# A minibinder on the loops of a methyltransferase type 11 domain

The surface covered by the binder consisted mainly of two loops, one presenting leucine and threonine between glycines, the other glycine, valine and leucine, with acidic residues on either side. It belonged to a methyltransferase type 11 domain-containing protein from an Acidobacteriota bacterium. All structures and binding effects described here were predicted by computation, not measured.

Target sequence: MPWFRKTAPADPLAVSMTGVKLGDRVLVIGAGDPALIAALGAKAGLTGTTCGVDSDESRVEHARHAVEREGVLADFTRAPLSMLPYDDASFDIVVIRDALPSLAPEDRMRCLRETRRVLRTGGRVMVIETAARAGIAVLISRRTMNEQYVKTGGAKRALEAERFLAVRVLAEREGLVFVEGAKR

Starting 68-residue binder: SRPFTDREREYAREYEDVVREYLAARRDGDERRAAELRAELERFVERARRSGMRRLYRKLRRTLRRLR

The two are predicted to dock like this:
Amino acid sequence: MPWFRKTAPADPLAVSMTGVKLGDRVLVIGAGDPALIAALGAKAGLTGTTCGVDSDESRVEHARHAVEREGVLADFTRAPLSMLPYDDASFDIVVIRDALPSLAPEDRMRCLRETRRVLRTGGRVMVIETAARAGIAVLISRRTMNEQYVKTGGAKRALEAERFLAVRVLAEREGLVFVEGAKR
Amino acid sequence: SRPFTDREREYAREYEDVVREYLAARRDGDERRAAELRAELERFVERARRSGMRRLYRKLRRTLRRLR
Repeated sequence: MPWFRKTAPADPLAVSMTGVKLGDRVLVIGAGDPALIAALGAKAGLTGTTCGVDSDESRVEHARHAVEREGVLADFTRAPLSMLPYDDASFDIVVIRDALPSLAPEDRMRCLRETRRVLRTGGRVMVIETAARAGIAVLISRRTMNEQYVKTGGAKRALEAERFLAVRVLAEREGLVFVEGAKR
Repeated sequence: SRPFTDREREYAREYEDVVREYLAARRDGDERRAAELRAELERFVERARRSGMRRLYRKLRRTLRRLR
């Protein structure tokens, strides 16, 4: 890690849009935004629970270190996102941070099924994604998966297909897209 | 697990405030104040243990062990 790299502050909009409150049990899928995980963990507090999961060991270890540096208790696990290492109904809210576009369609489906499984009845999922942009940034093998995901309706369509309710795009602001769904 | 009580939530918030003060003292290089604050955190943890707040005690202890 470059010596100039510090954990950027969490995007205040991203934090507020999740609606995490004191005592919540929170899972963050995708460990590429450690500042978000730390901020959500601080909001949930010690009477809540905060977990982070990613399939990439490097992102997990980086996030673990960054969140510990902030004095926030969170539990980090490396696991395939298609098979989450948590019990049914363990969380009040699941936040998915930029983890869906890079998954193959089958793994994306399984990740969302697992998200639904680990949420309690009445729990919420919040998908937070960097807004899709046209142009040269899509130059490699990832282009096909991300393009199809966006063309087929992105997080909104994916959540609907996996039987989340009240799915809606809450906002598209400051380069982020926010999509919410609920578990009945 | 049962929800934490209002008293447990308040206790946890007070502990978290002291954690933030501790981290600030460490960043400022104020070693004497950091040591005093760490001792206070240790008293929070022990008091939770003695008071039978078992789940909260474990969370407070884990936080303290992760602090440098």

Binder residues F4, R9, Y15, E16 and K59 gathered around target L46 and T47, while binder V19, L23, R62 and R66 met the target stretch from E68 to D75. Each variant was made from, and compared with, the best design so far, called the reference.

## The contacts with target T47

F to S at position 4 of the binder likely made a far poorer binder than the reference. From its loop, the phenylalanine had rested against target T47. With the small, polar serine, no reliable binding arrangement emerged.

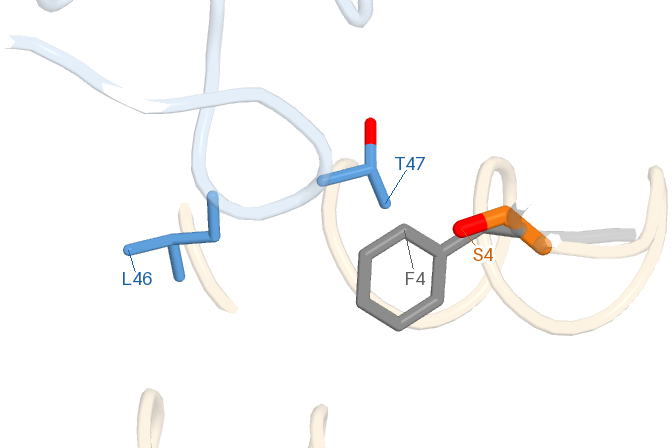
F to S at position 4, laid onto the earlier pose beside target L46 and T47, with the old side chain gray, the new one orange and target residues blue. These views use one predicted model apiece and draw its polar contacts as dashes; a bond that most other predictions lack is treated as absent in the text.

The variant with R to K at position 9 was predicted to bind more strongly, and became the reference. Both side chains, in helix 1, carried a positive charge and lay against target T47, so the contacts did not explain the gain.

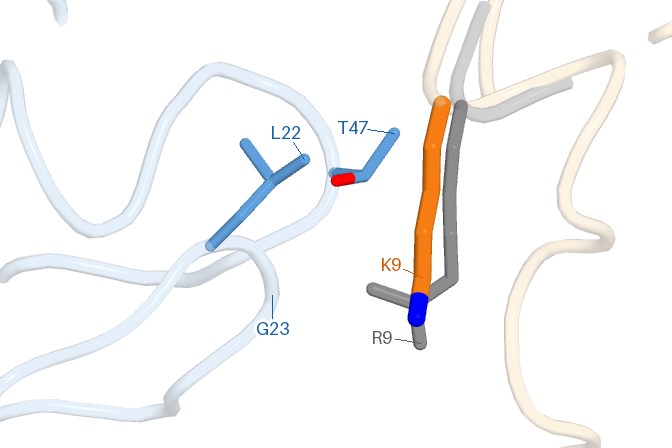
R to K at position 9, with target L22, G23 and T47.

## The acidic edge

The binder was next altered by R to Q at position 66, in helix 3, and its modelled grip tightened. In the reference, arginine had touched target L73 and hydrogen-bonded to the backbone of A74; glutamine lay against target E68 instead. A shorter, neutral side chain may have fitted this edge more easily. The mutation was carried forward alongside K9.

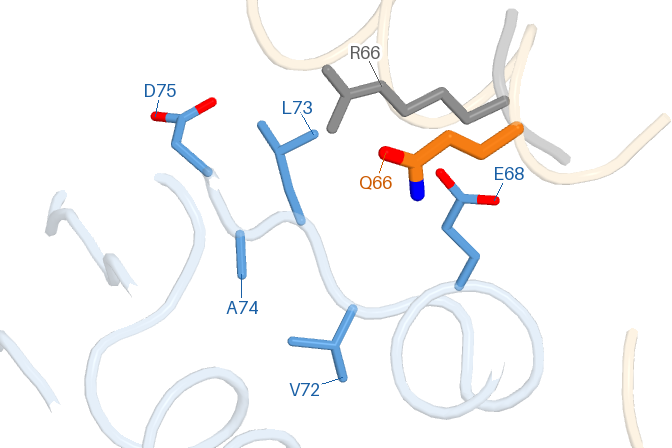
R to Q at position 66, with target E68, L73 and A74.

Where L to F was made at position 23, in helix 1, predicted affinity slipped. Leucine had met target E70, whereas the ring reached E68, G71 and L73. Binder E16, V19 and R27 gained contacts, but K59 lost its hold on target L46 and L73, including a backbone hydrogen bond, which perhaps outweighed those gains.

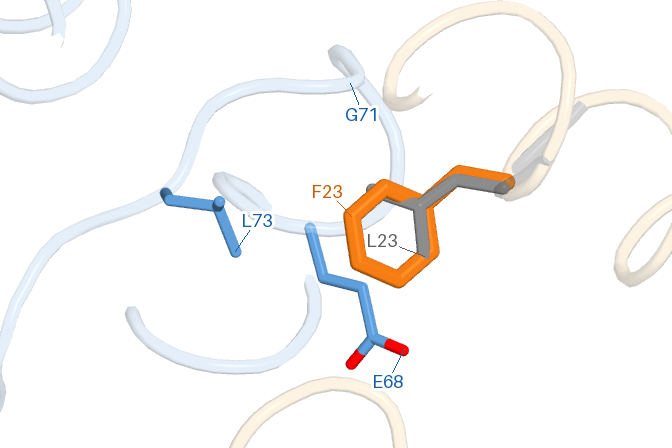
L to F at position 23, with the old binder laid onto the new pose beside target E68, G71 and L73.

## The binder's opening loop and first helix

Taken alone, F to L at position 4 gave a variant expected to bind far less tightly than the reference. The ring that had covered target T47 was gone, and the binder could not be placed with confidence. Hydrophobic character alone was apparently insufficient.

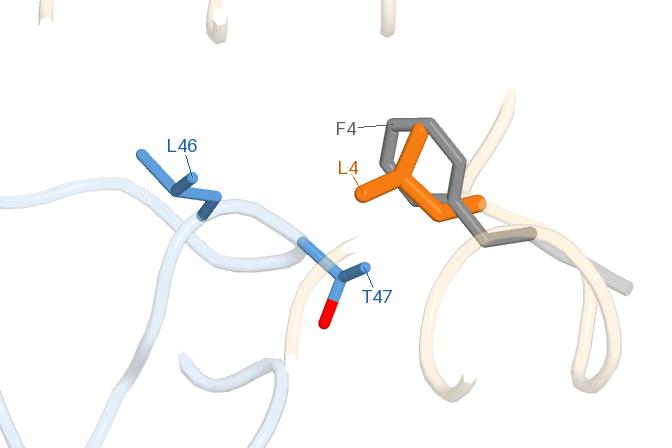
F to L at position 4, laid onto the earlier pose beside target L46 and T47.

V to A at position 19 seemed to hurt predicted binding badly. Valine, in helix 1, had only grazed target G71, and alanine made no lasting contact. Since glycine has no side chain, the binder may have needed to supply the bulk here.

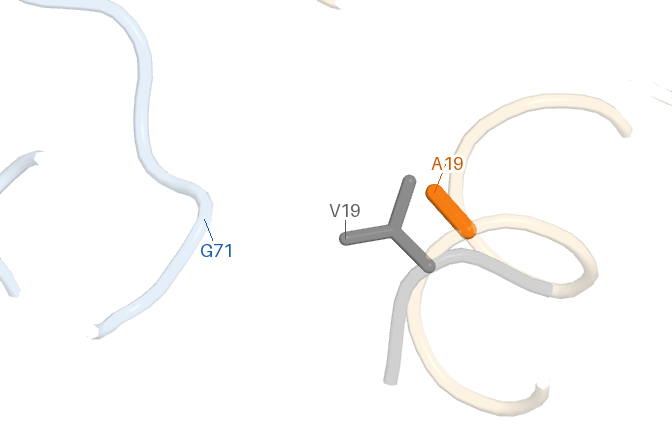
V to A at position 19, with target G71.

R to K at position 26 left a binder likely on par with the reference. Neither residue at this helix 1 site engaged the target steadily, and the charge was conserved. The mutation was not kept.

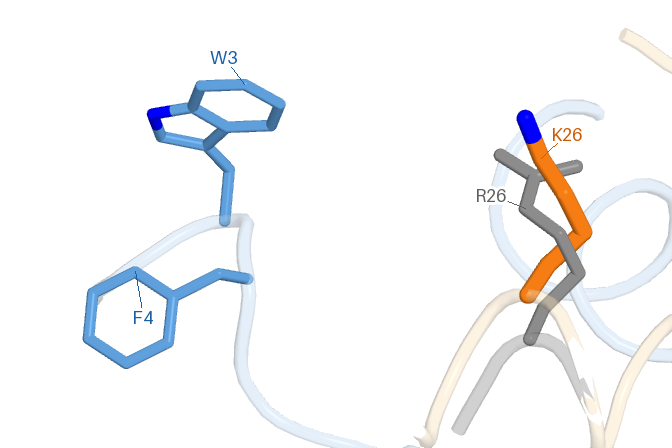
R to K at position 26, with target W3 and F4.

## Around the target's L46 loop

The variant with K to Q at position 59 was computed to bind much less strongly. From helix 3, lysine had donated hydrogen bonds to the backbone of target L46 and G48 while lying against L46 and L73. Glutamine yielded no dependable complex, suggesting that lysine's reach and charge suited the loop's carbonyl oxygens.

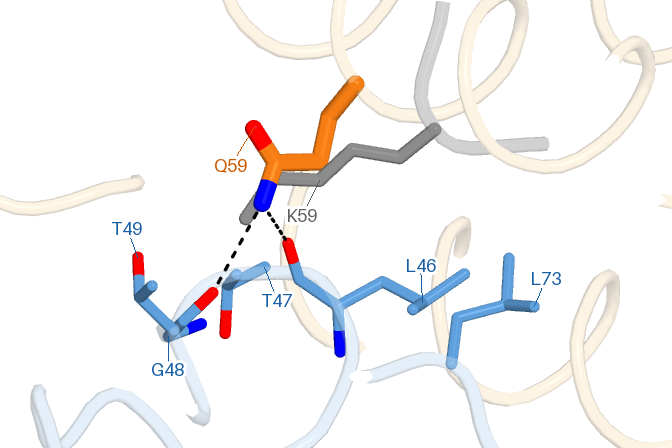
K to Q at position 59, with target L46, G48 and L73.

When the binder was altered by A to P at position 12, its predicted grip loosened greatly. Alanine had brushed target L46 and T47; with proline, the binder's placement was uncertain. Lacking a backbone amide hydrogen, proline probably disturbed helix 1.

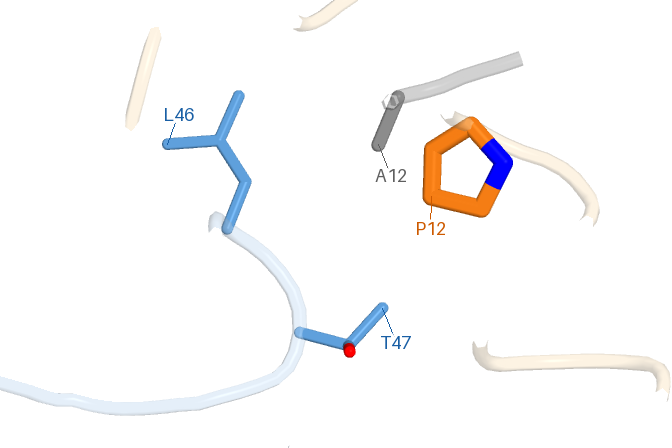
A to P at position 12, with target L46 and T47.

With F to Q at position 4, computed affinity fell steeply. No convincing complex remained, and a flexible, polar amide was presumably a poor substitute for a flat ring against target T47.

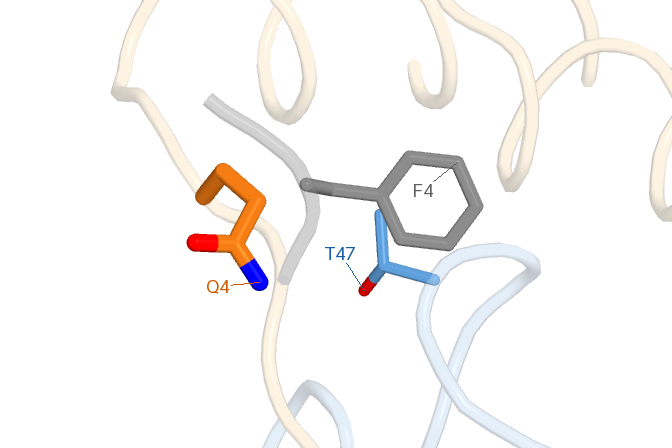
F to Q at position 4, with target T47.

By itself, F to N at position 4 was expected to make binding far less tight. The shorter amide also left the binding arrangement unresolved, again suggesting that target T47 needed a broad nonpolar partner.

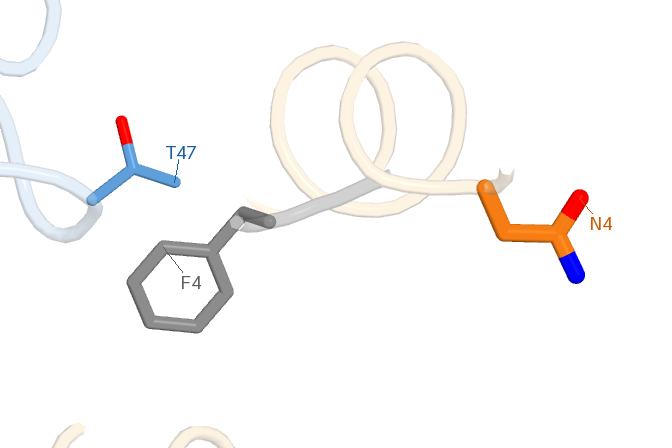
F to N at position 4, laid onto the earlier pose beside target T47.

A to M at position 12 appeared very harmful to modelled binding. Methionine pressed on target T47, which alanine had only skimmed, and the binder shifted. Binder F4 lost target T47 and binder K59 lost L73, while binder L23 moved from target E70 to E68 and G71. A new hydrogen bond from binder R27 to the target's R69 backbone did not compensate. There was probably too little room for a long side chain.

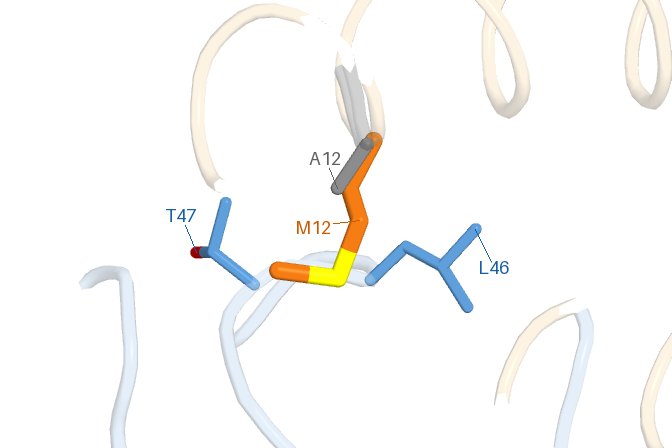
A to M at position 12, with the old binder laid onto the new pose beside target L46 and T47.

L to W at position 60 likely produced a much poorer binder. Leucine, in helix 3, had made only glancing contact with target L46, and tryptophan gave no trustworthy placement. The bulky indole may have crowded the interface or the binder's own helices.

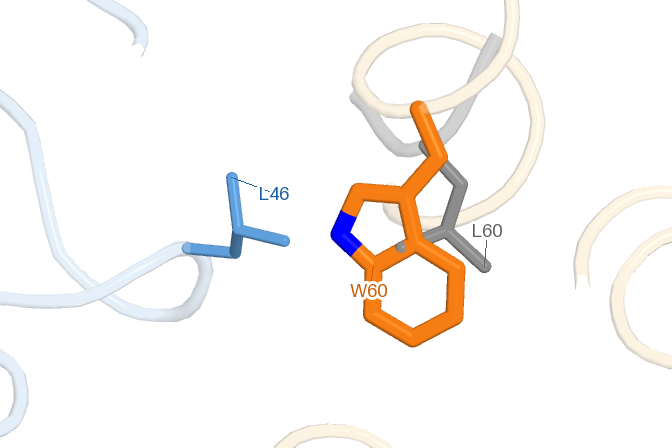
L to W at position 60, laid onto the earlier pose beside target L46.

The variant with K to Y at position 9 was predicted to bind less strongly. Lysine touched target T47 only lightly in this reference; tyrosine lay against both L22 and T47, and the binder moved. Binder E16 gained target G45, and binder L23 traded E70 for E68 and G71. Binder K59, however, lost its packing and hydrogen bond with target L46, plausibly the greater cost.

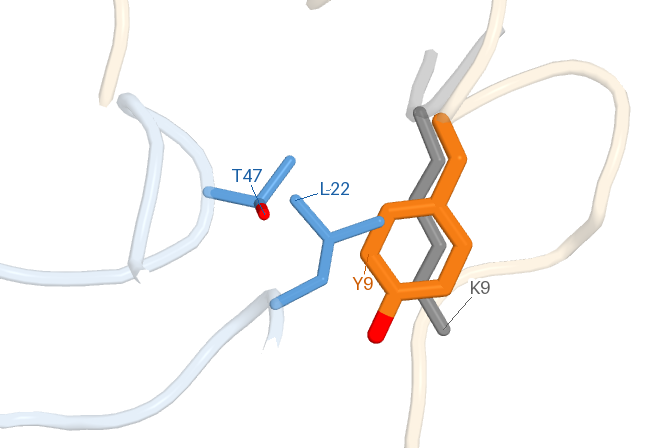
K to Y at position 9, with target L22 and T47.

## Helix 3 beside target L73

The mutation R to H at position 62 loosened the binder's modelled grip severely. Arginine had lain along target L73 and formed a salt bridge with D75. Histidine, shorter and mostly uncharged, held neither, and binder L23, K59 and Q66 lost contacts too. The arginine may therefore have steadied this whole side of the interface.

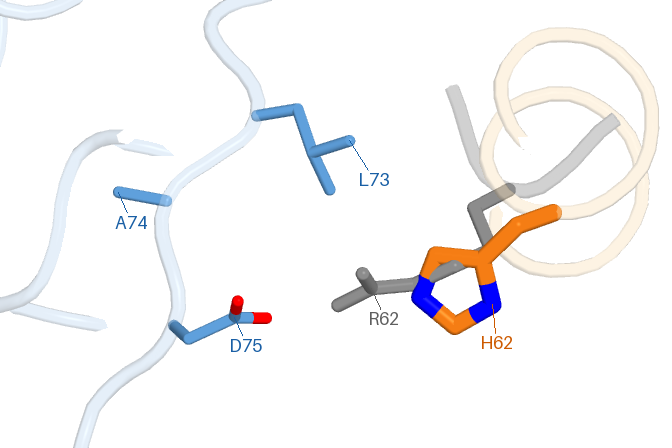
R to H at position 62, with target L73, A74 and D75.

Where T to L was made at position 63, predicted affinity climbed sharply, and the variant became the reference. Threonine had scarcely reached target L46, G71 and L73. Leucine settled against L46 and G71, while binder E16 gained contact with target G45 and binder V19 closed on G71. A larger, nonpolar residue that favors helices probably filled the space between the two loops.

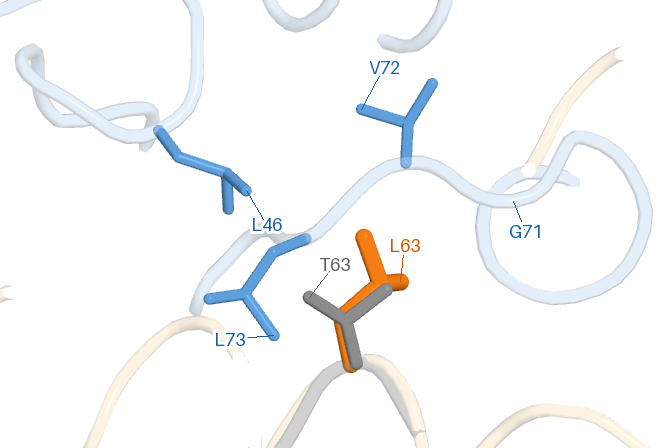
T to L at position 63, with target L46, G71, V72 and L73.

## The interface as a whole

The best design combined R to K at position 9, T to L at position 63 and R to Q at position 66. It was predicted to bind far better than the starting design, with a confidently modelled interface.

Final sequence: SRPFTDREKEYAREYEDVVREYLAARRDGDERRAAELRAELERFVERARRSGMRRLYRKLRRLLRQLR

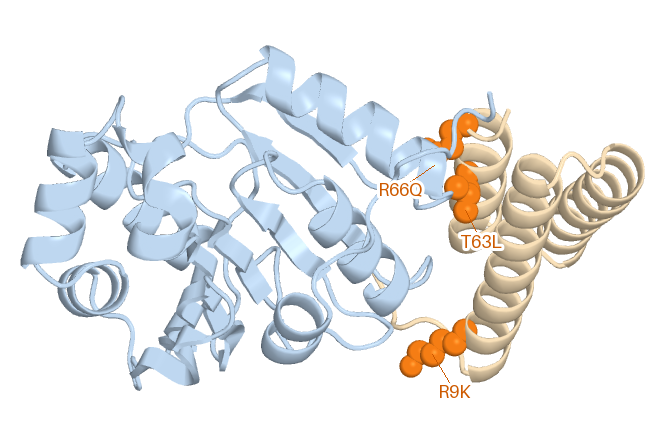
The final complex, with the target pale blue, the binder pale orange and side chains that differ from the start as orange spheres.

At the target's L46 loop, the predictions favored a binder with phenylalanine at position 4 against T47 and lysine at position 59 bonded to the backbone. Binder Y15 and E16 also held this loop, but were never varied. Between the loops, leucine was favored at position 63 and valine over alanine at 19. Along the acidic edge, the preference was for arginine at 62, paired with target D75, but glutamine over arginine at 66. Lysine did best of the residues tried at position 9.

The predictions disfavored smaller, nonaromatic residues at position 4, shorter uncharged ones at 59 and 62, proline or methionine in place of alanine at 12, and the aromatic rings tried at 9, 23 and 60. New contacts brought no predicted benefit when they came at the expense of those made by binder F4 or K59.